A phenylalanine, set in a loop between a lysine and an aspartate, is the most distinctive residue of this site. Beside the loop lie strands whose surface mixes glutamates with threonine, histidine and valine. The target is a secretion system C-terminal sorting domain-containing protein from a Porphyromonadaceae bacterium, and the binder is a helical minibinder of 80 residues.

Target sequence: MCVAFLFSAFSVEKSEEIKFDYQDKIALSREGGTTRSGSPITVEAENTREELTLHIQNYTGAATVEISGGRTFRRVNFDVQGEAVEVINIATLRAGTYTLRVILDSETYVGILTQRQYGR

Starting binder sequence: SQEIKKMAYLLRLGLRRAEAAGFDAEEVKRKLDRVVEVMDRQGIEAGVEEGLREMADDPRLAEKYRRFIEDRRRRAAAAQ

Predicted starting complex, target first:
């Protein structure tokens, strides 16, 4: 029965709701190092309560993601080879607003990450 | 599984494009939810095969899904 199968799927993915629905899109603004040498780099970000997802295109190099606000500071480093999708667990962030920085070689992208209250 | 979460993001991007193209977003979403569940349980290739089965009832959707999978495989090969 489809209900039993969906329940099993739900149990496996309980920590995230992969429903292709509500995601908070994060508007990013390029800051510093505004000159580019090639194809336009694109950086897109969105989050749920549990996860921040970054999509970086047309870039090869190191990437650093920083989340800061109040006493909170988190940093994640990864490499990008032309394109990357990076998923960062943010479930432990308290509700509130945070500065999100995506730091590439000569460019930094800045936006506001909003962590929603659990249950609302 | 980070790799499955990354694939789920890319499938969500595909869903938004399908919605803009006039497909029934709820039906496509239900199909993609099943695909992701199979990927998580049995691995990405099993999920890809489930997707081919799920999309088969709409030839236009099946074609778009096949092209999406081919594009992802091409990009993965180029990254090596």
């Amino acid at each position: 029965m489809c209900v039993a199968f969906l329940f099993s799927a739900f149990s496996v993915e309980k920590s995230e709701e992969i429903k292709f629905d509500y995601q908070d899109k994060i508007a990013l603004s390029r800051e510093g190092g505004t000159t580019r040498s090639g194809s336009p780099i694109t950086v897109e970000a969105e989050n749920t309560r549990e996860e921040l997802t970054l999509h970086i295109q047309n870039y090869t190099g190191a990437a650093t993601v920083e989340i800061s606000g109040g006493r909170t500071f988190r940093r994640v480093n990864f490499d990008v080879q032309g394109e990357a999708v990076e998923v960062i667990n943010i479930a432990t962030l308290r509700a509130g607003t945070y500065t999100l920085r995506v730091i590439l070689d000569s460019e930094t992208y800045v936006g506001i990450l909003t962590q929603r209250q659990y249950g609302r | 599984s980070q790799e499955i979460k990354k694939m789920a993001y890319l499938l969500r991007l595909g869903l938004r494009r399908a919605e803009a193209a006039g497909f029934d977003a709820e039906e496509v979403k239900r199909k993609l939810d099943r695909v992701v569940e199979v990927m998580d349980r049995q691995g990405i290739e099993a999920g890809v095969e489930e997707g081919l089965r799920e999309m088969a009832d709409d030839p236009r959707l099946a074609e778009k899904y096949r092209r999406f999978i081919e594009d992802r495989r091409r990009r993965a090969a180029a990254a090596q």

All structures and outcomes here are computational predictions, untested by experiment. Each round makes one or more changes to the best binder so far, called the reference, and the variant takes its place only if it ranks better.

Round 1 combines L13->Q/D33->E/E37->R/D71->E, and the variant ranks better than the start. The starting binder has no reliable placement on the target, so there are no old contacts to compare. Now Q13, on helix 1, hydrogen bonds to target E46, which a leucine side chain cannot do. E33, on helix 2, rests against target F20, although its negative charge lies close to that of target D21. R37 on helix 2 and E71 on helix 4 make no lasting contact. The new hydrogen bond is a plausible contributor, but no single change can be credited. All four are carried forward.

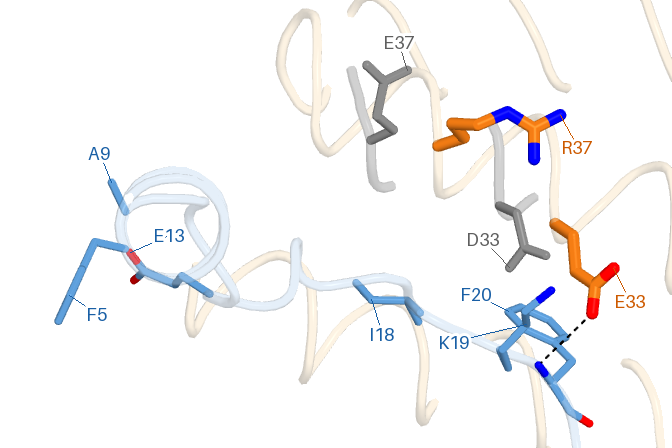
D33->E/E37->R near target I18, K19 and F20, with old side chains in gray, new ones in orange and target residues in blue. Throughout, dashed lines are the polar contacts of just the one model drawn; some don't hold up in repeat predictions, and the text doesn't count them.

Round 2 makes R67->E on helix 4, and predicted affinity increases. Neither side chain holds on to the target, but elsewhere binder R37 gains a salt bridge with target E17. The charge reversal may act indirectly, through the binder's own structure or charge balance, since local contacts do not explain the gain. E67 joins the reference.

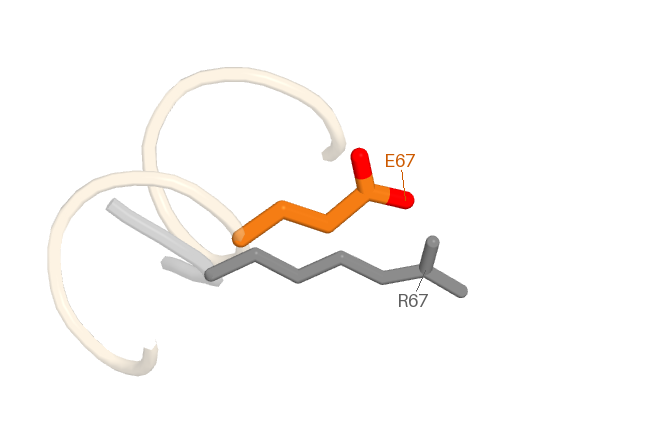
R67->E, with no target residue near enough to be drawn.

In round 3, Q2->F at the start of helix 1 is predicted to be very harmful. In the reference, Q2 hydrogen bonds to the backbone of target V87, whereas the variant cannot be placed with confidence. An exposed backbone group favors a polar partner, and phenylalanine probably suits it poorly because it replaces the amide with a bulky nonpolar ring.

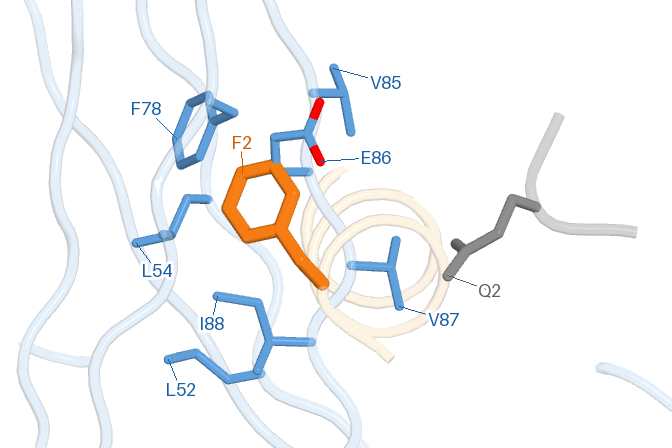
Q2->F laid onto the earlier design's pose, near target V85, E86, V87 and I88.

Round 4 tries L32->F/R37->E/R75->Q/A79->L, which ranks far worse. On helix 2 of the reference, L32 lies against target F20 and R37 pairs with target E17. On helix 4, R75 hydrogen bonds to target Q57 and forms a salt bridge with target E83, while A79 grazes target Q81. The variant has no dependable pose. Crowding at position 32 or the loss of either charge pair could be responsible, but their effects cannot be separated here.

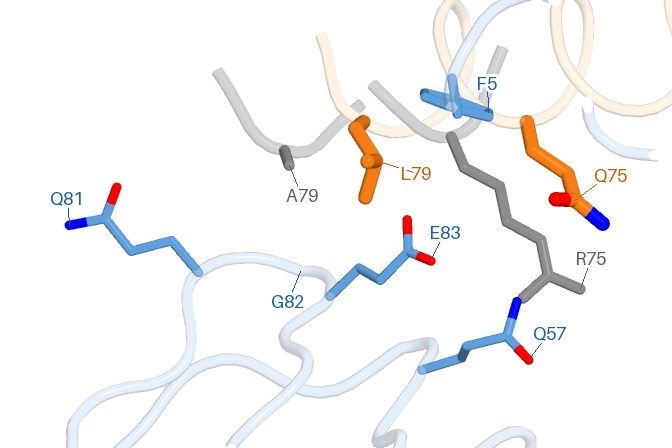
R75->Q/A79->L near target Q57, Q81, G82 and E83.

With L10->Y/R17->L/E33->Q/G47->A in round 5, predicted affinity decreases sharply. The binder adopts a different pose. On helix 1, L10 had leaned on target V85, whereas Y10 lies against target H55 and hydrogen bonds to target E83. Q33 still touches target F20 but lacks the hydrogen bond that E33 made to its backbone. Binder positions 17, on helix 1, and 47, on helix 3, have no stable contact before or after. A new hydrogen bond evidently does not guarantee a better design, though the blame cannot be assigned to any one change.

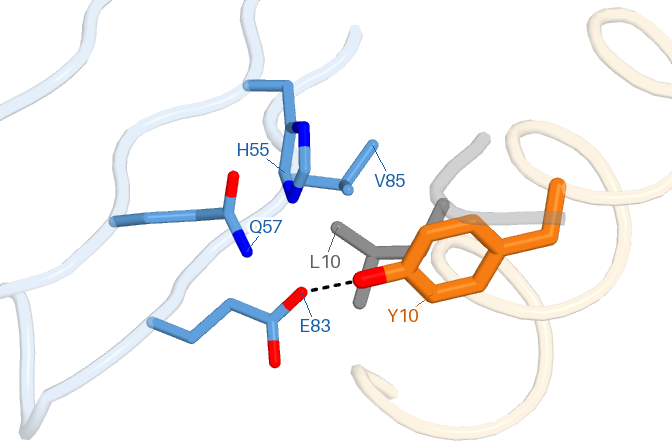
L10->Y with target H55, Q57, E83 and V85.

Round 6 introduces R72->L on helix 4, a change expected to reduce affinity greatly. R72 forms a salt bridge with target E83, and the uncharged leucine finds no partner. The pose shifts, parting binder L10 from target V85, breaking the salt bridge from binder R37 to target E17 and ending the packing of binder R75 against target E83. This suggests that the charge pair helps hold the current reference in position.

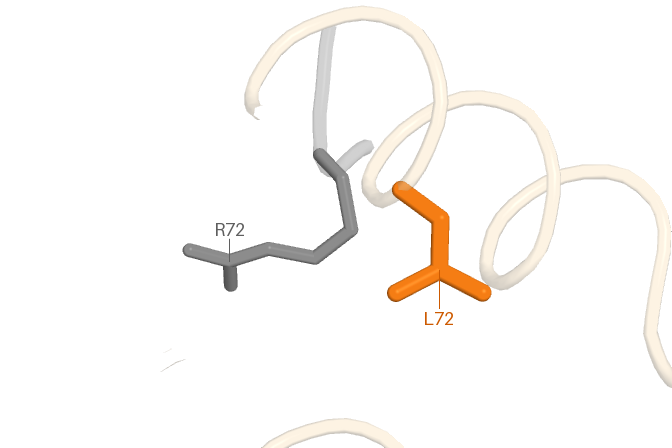
R72->L, with the old binder laid onto the new pose and no target residue close enough to be drawn.

Round 7 makes L10->H, and the variant ranks far better. The nonpolar contact of leucine with target V85 gives way to a hydrogen bond from histidine to target E83. The pose shifts, so that binder Q2 now rests on target A84 and hydrogen bonds to target E86 and the backbone of target V85. Binder K5 gives up its contacts with target E51 and V87.

Tyrosine also reached target E83 in round 5, so that bond alone may not be the explanation. The smaller histidine may make it while letting helix 1 settle more favorably along the strand, although the other changes in round 5 blur the comparison. H10 is carried forward.

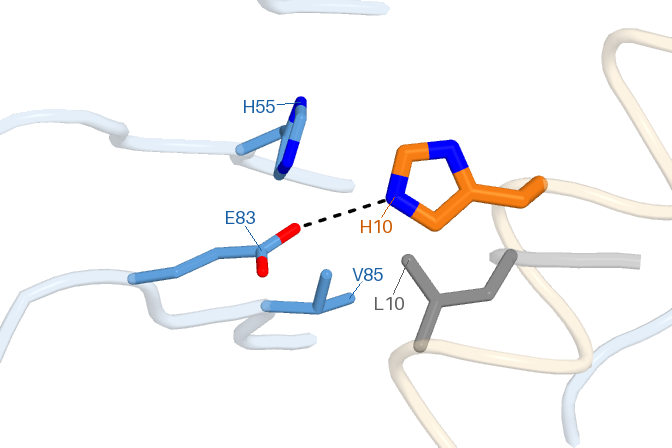
L10->H with target H55, E83 and V85.

In round 8, L32->Q on helix 2 is predicted to be strongly harmful. Leucine sits against target F20, but glutamine makes no persistent contact. As the pose shifts, binder A8 leaves target I18, and binder R12 loses its hydrogen bonds to target T53 and the backbone of target K19. The aromatic ring seems to need a nonpolar neighbor here, and removing it appears to unsettle helix 1 as well.

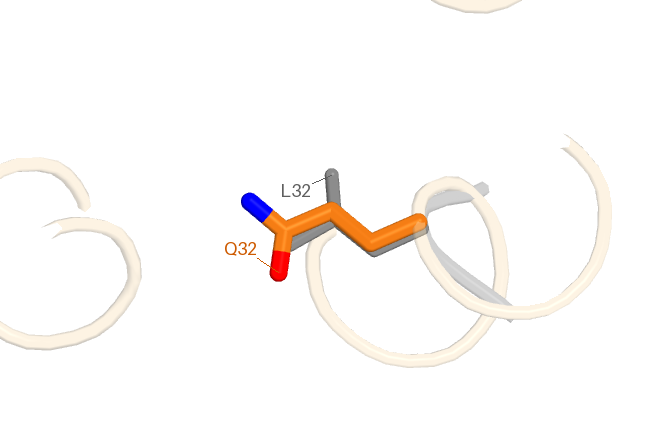
L32->Q, with the old binder laid onto the new pose and no target residue within drawing range.

Round 9 tests R12->N/L15->E/R16->Y/D40->S, and predicted affinity decreases steeply. On helix 1 of the reference, R12 forms a salt bridge with target E46, hydrogen bonds to target T53 and the backbone of target K19, and lies along target F20 and Q23. L15 also touches target F20. R16 hydrogen bonds to the backbone of target Q23 and rests against target K25 despite their like charges. D40, on helix 2, has no regular partner. The variant yields no trustworthy pose, plausibly because it removes both arginines while putting a charge beside the aromatic ring. The share of each change is unknown.

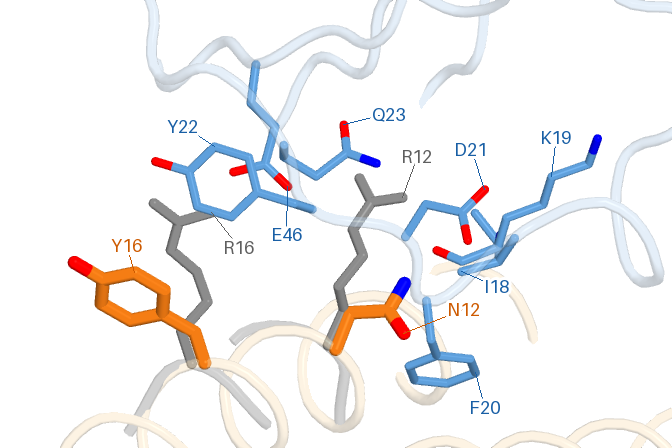
R12->N/R16->Y laid onto the earlier design's pose, near target residues I18 through Q23 and E46.

Round 10 changes only L15->V, which ranks worse. Both side chains contact target F20, so the partner is the same and the reason must be inferred. Valine is shorter and branches closer to the backbone, so it may cover the ring less well, and it is generally less favorable in a helix than leucine.

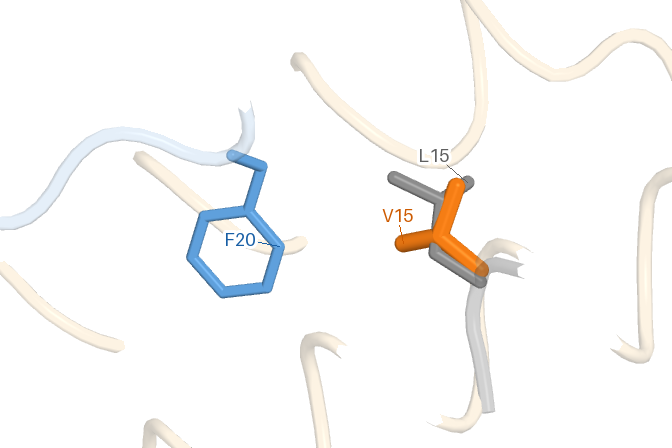
L15->V beside target F20.

Y9->R, on helix 1 in round 11, is expected to reduce affinity severely. Y9 lies across target T53, H55 and V85 and hydrogen bonds to target E44. With arginine, no convincing placement emerges. A positive charge might look attractive among the target's glutamates, but this patch appears to prefer a broad ring with a polar tip, which can cover the strands and make a hydrogen bond at once.

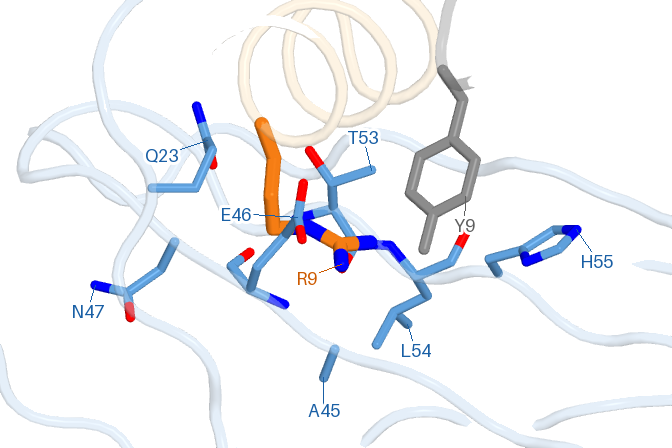
Y9->R laid onto the earlier design's pose, near target Q23, E46, T53 and H55.

Round 12 makes D40->E on helix 2, which is predicted to be harmless, ranking about the same. Neither side chain engages the target consistently, and the charge is preserved, so the extra length probably has little to affect. With no gain, the reference keeps D40.

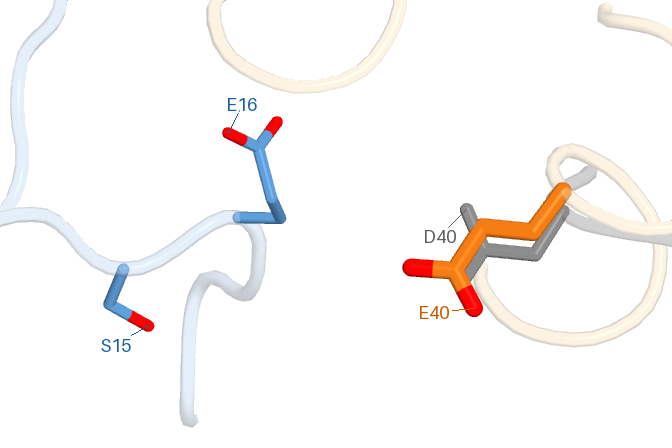
D40->E with target S15 and E16.

In round 13, R75->L on helix 4 leaves predicted affinity about unchanged. R75 paired with target E83 in the earlier pose, but in the present reference it only brushes target Q57. Leucine makes no lasting contact, and binder R16 picks up a contact with target Y22 without evident benefit. The lesson is to judge a residue by its current contacts, which can differ after a pose shifts. The reference retains R75.

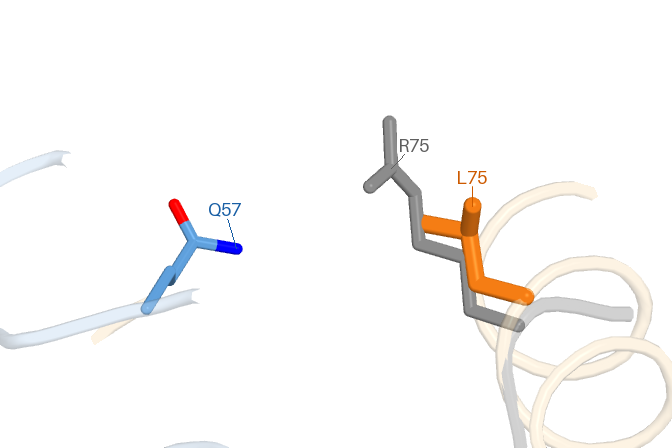
R75->L near target Q57.

Round 14 tries R12->K, and the variant ranks far worse. Lysine preserves the salt bridge with target E46, the contact with target F20 and the hydrogen bond to the backbone of target K19. It loses the arginine's hydrogen bond to target T53 and its contact with target Q23. Nearby, binder Q13 loses its hydrogen bonds to target K25 and E46, and binder R16 its bond to the backbone of target Q23. Charge alone thus seems insufficient. Arginine's flat guanidinium group donates hydrogen bonds in several directions and probably organizes this whole polar cluster.

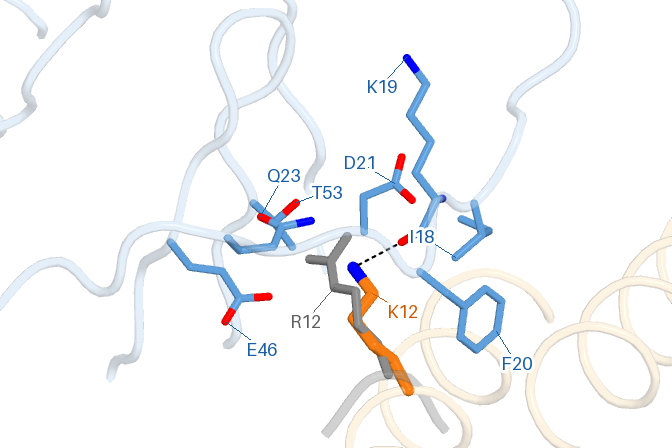
R12->K among target K19, F20, Q23, E46 and T53.

With A8->S on helix 1 in round 15, predicted affinity decreases. Alanine's methyl group fits against target I18, while serine only skims target I18 and F20. A hydroxyl is probably a poor match for this nonpolar spot, where it would give up some contact with water without gaining a hydrogen bond to the target.

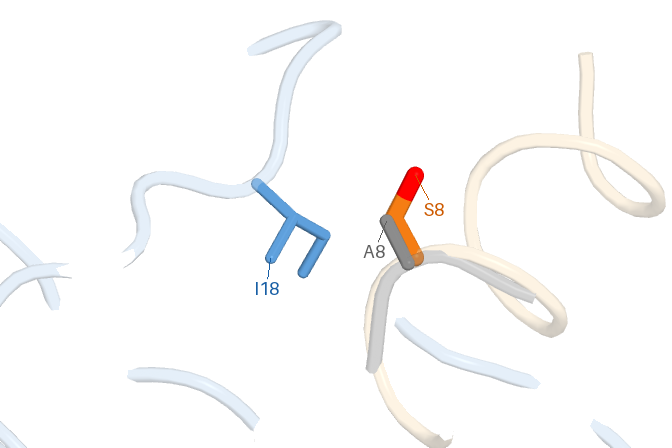
A8->S beside target I18.

Round 16 introduces K6->H on helix 1, and it is predicted to be highly harmful. Lysine stretches along target E83 and V85, whereas histidine touches only the valine. Binder K5 gains a contact with target V87, and binder Y9 gains one with target E46 and a hydrogen bond to target H55. However, binder Q2 loses the hold on target A84, V85 and E86 that appeared in round 7. The long, flexible lysine may help seat the start of the helix, and the new contacts apparently do not compensate.

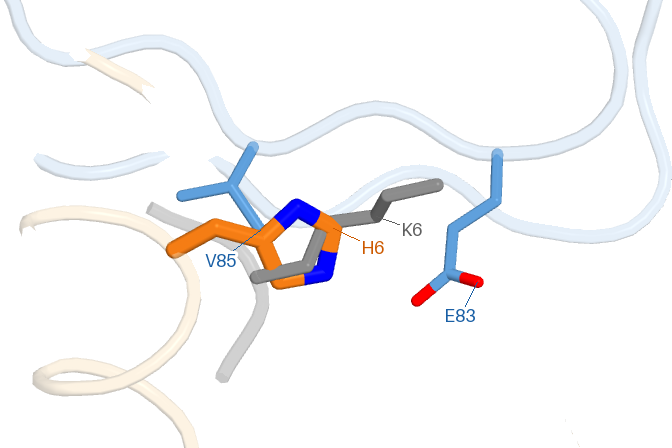
K6->H with target E83 and V85.

The best design overall is the reference from round 7. It carries L10->H/L13->Q/D33->E/E37->R/R67->E/D71->E, ranks far better than the start and has a confidently predicted interface.

Final binder sequence: SQEIKKMAYHLRQGLRRAEAAGFDAEEVKRKLERVVRVMDRQGIEAGVEEGLREMADDPRLAEKYREFIEERRRRAAAAQ

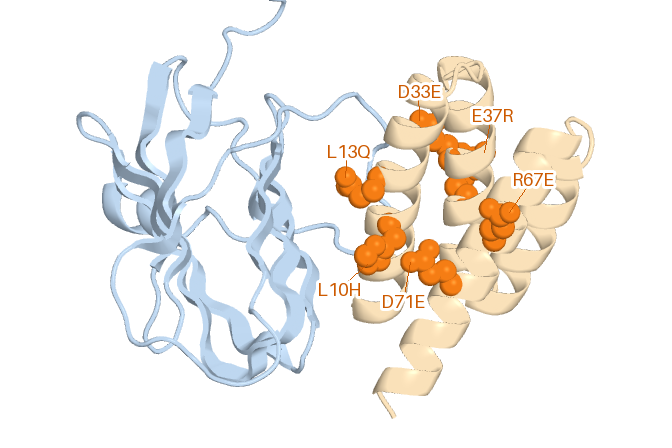
The whole final complex, with the target in pale blue, the binder in pale orange and side chains that differ from the start as orange spheres.

The predictions favor a binder that surrounds target F20 with side chains from helices 1 and 2. Binder L11, R12, L15, K29, L32, E33 and V36 all meet this residue, and K29 also pairs with target D21. Leucine is preferred over valine at binder position 15 and over glutamine at 32, and alanine over serine at 8, facing target I18. Binder L11, K29 and V36 are never varied, so their roles rest on modelled contacts alone.

Along the target's strands, the favored binder offers a polar amide at position 2, a long lysine at 6, a tyrosine at 9 and a histidine at 10 that reaches target E83, while its K5 pairs with target E86. Between the strands and the loop, the predictions call for arginine at binder position 12, supported by hydrogen bonds from binder Q13 and R16. Binder positions 40 and 75 tolerate the single changes tried, and glutamate is favored over arginine at 67 without direct contact. The predictions argue against making the nonpolar contacts with target I18 and F20 shorter or more polar, against putting phenylalanine at binder position 2 or histidine at 6, and against relying on positive charge to replace the shape and hydrogen bonds of binder Y9 or R12.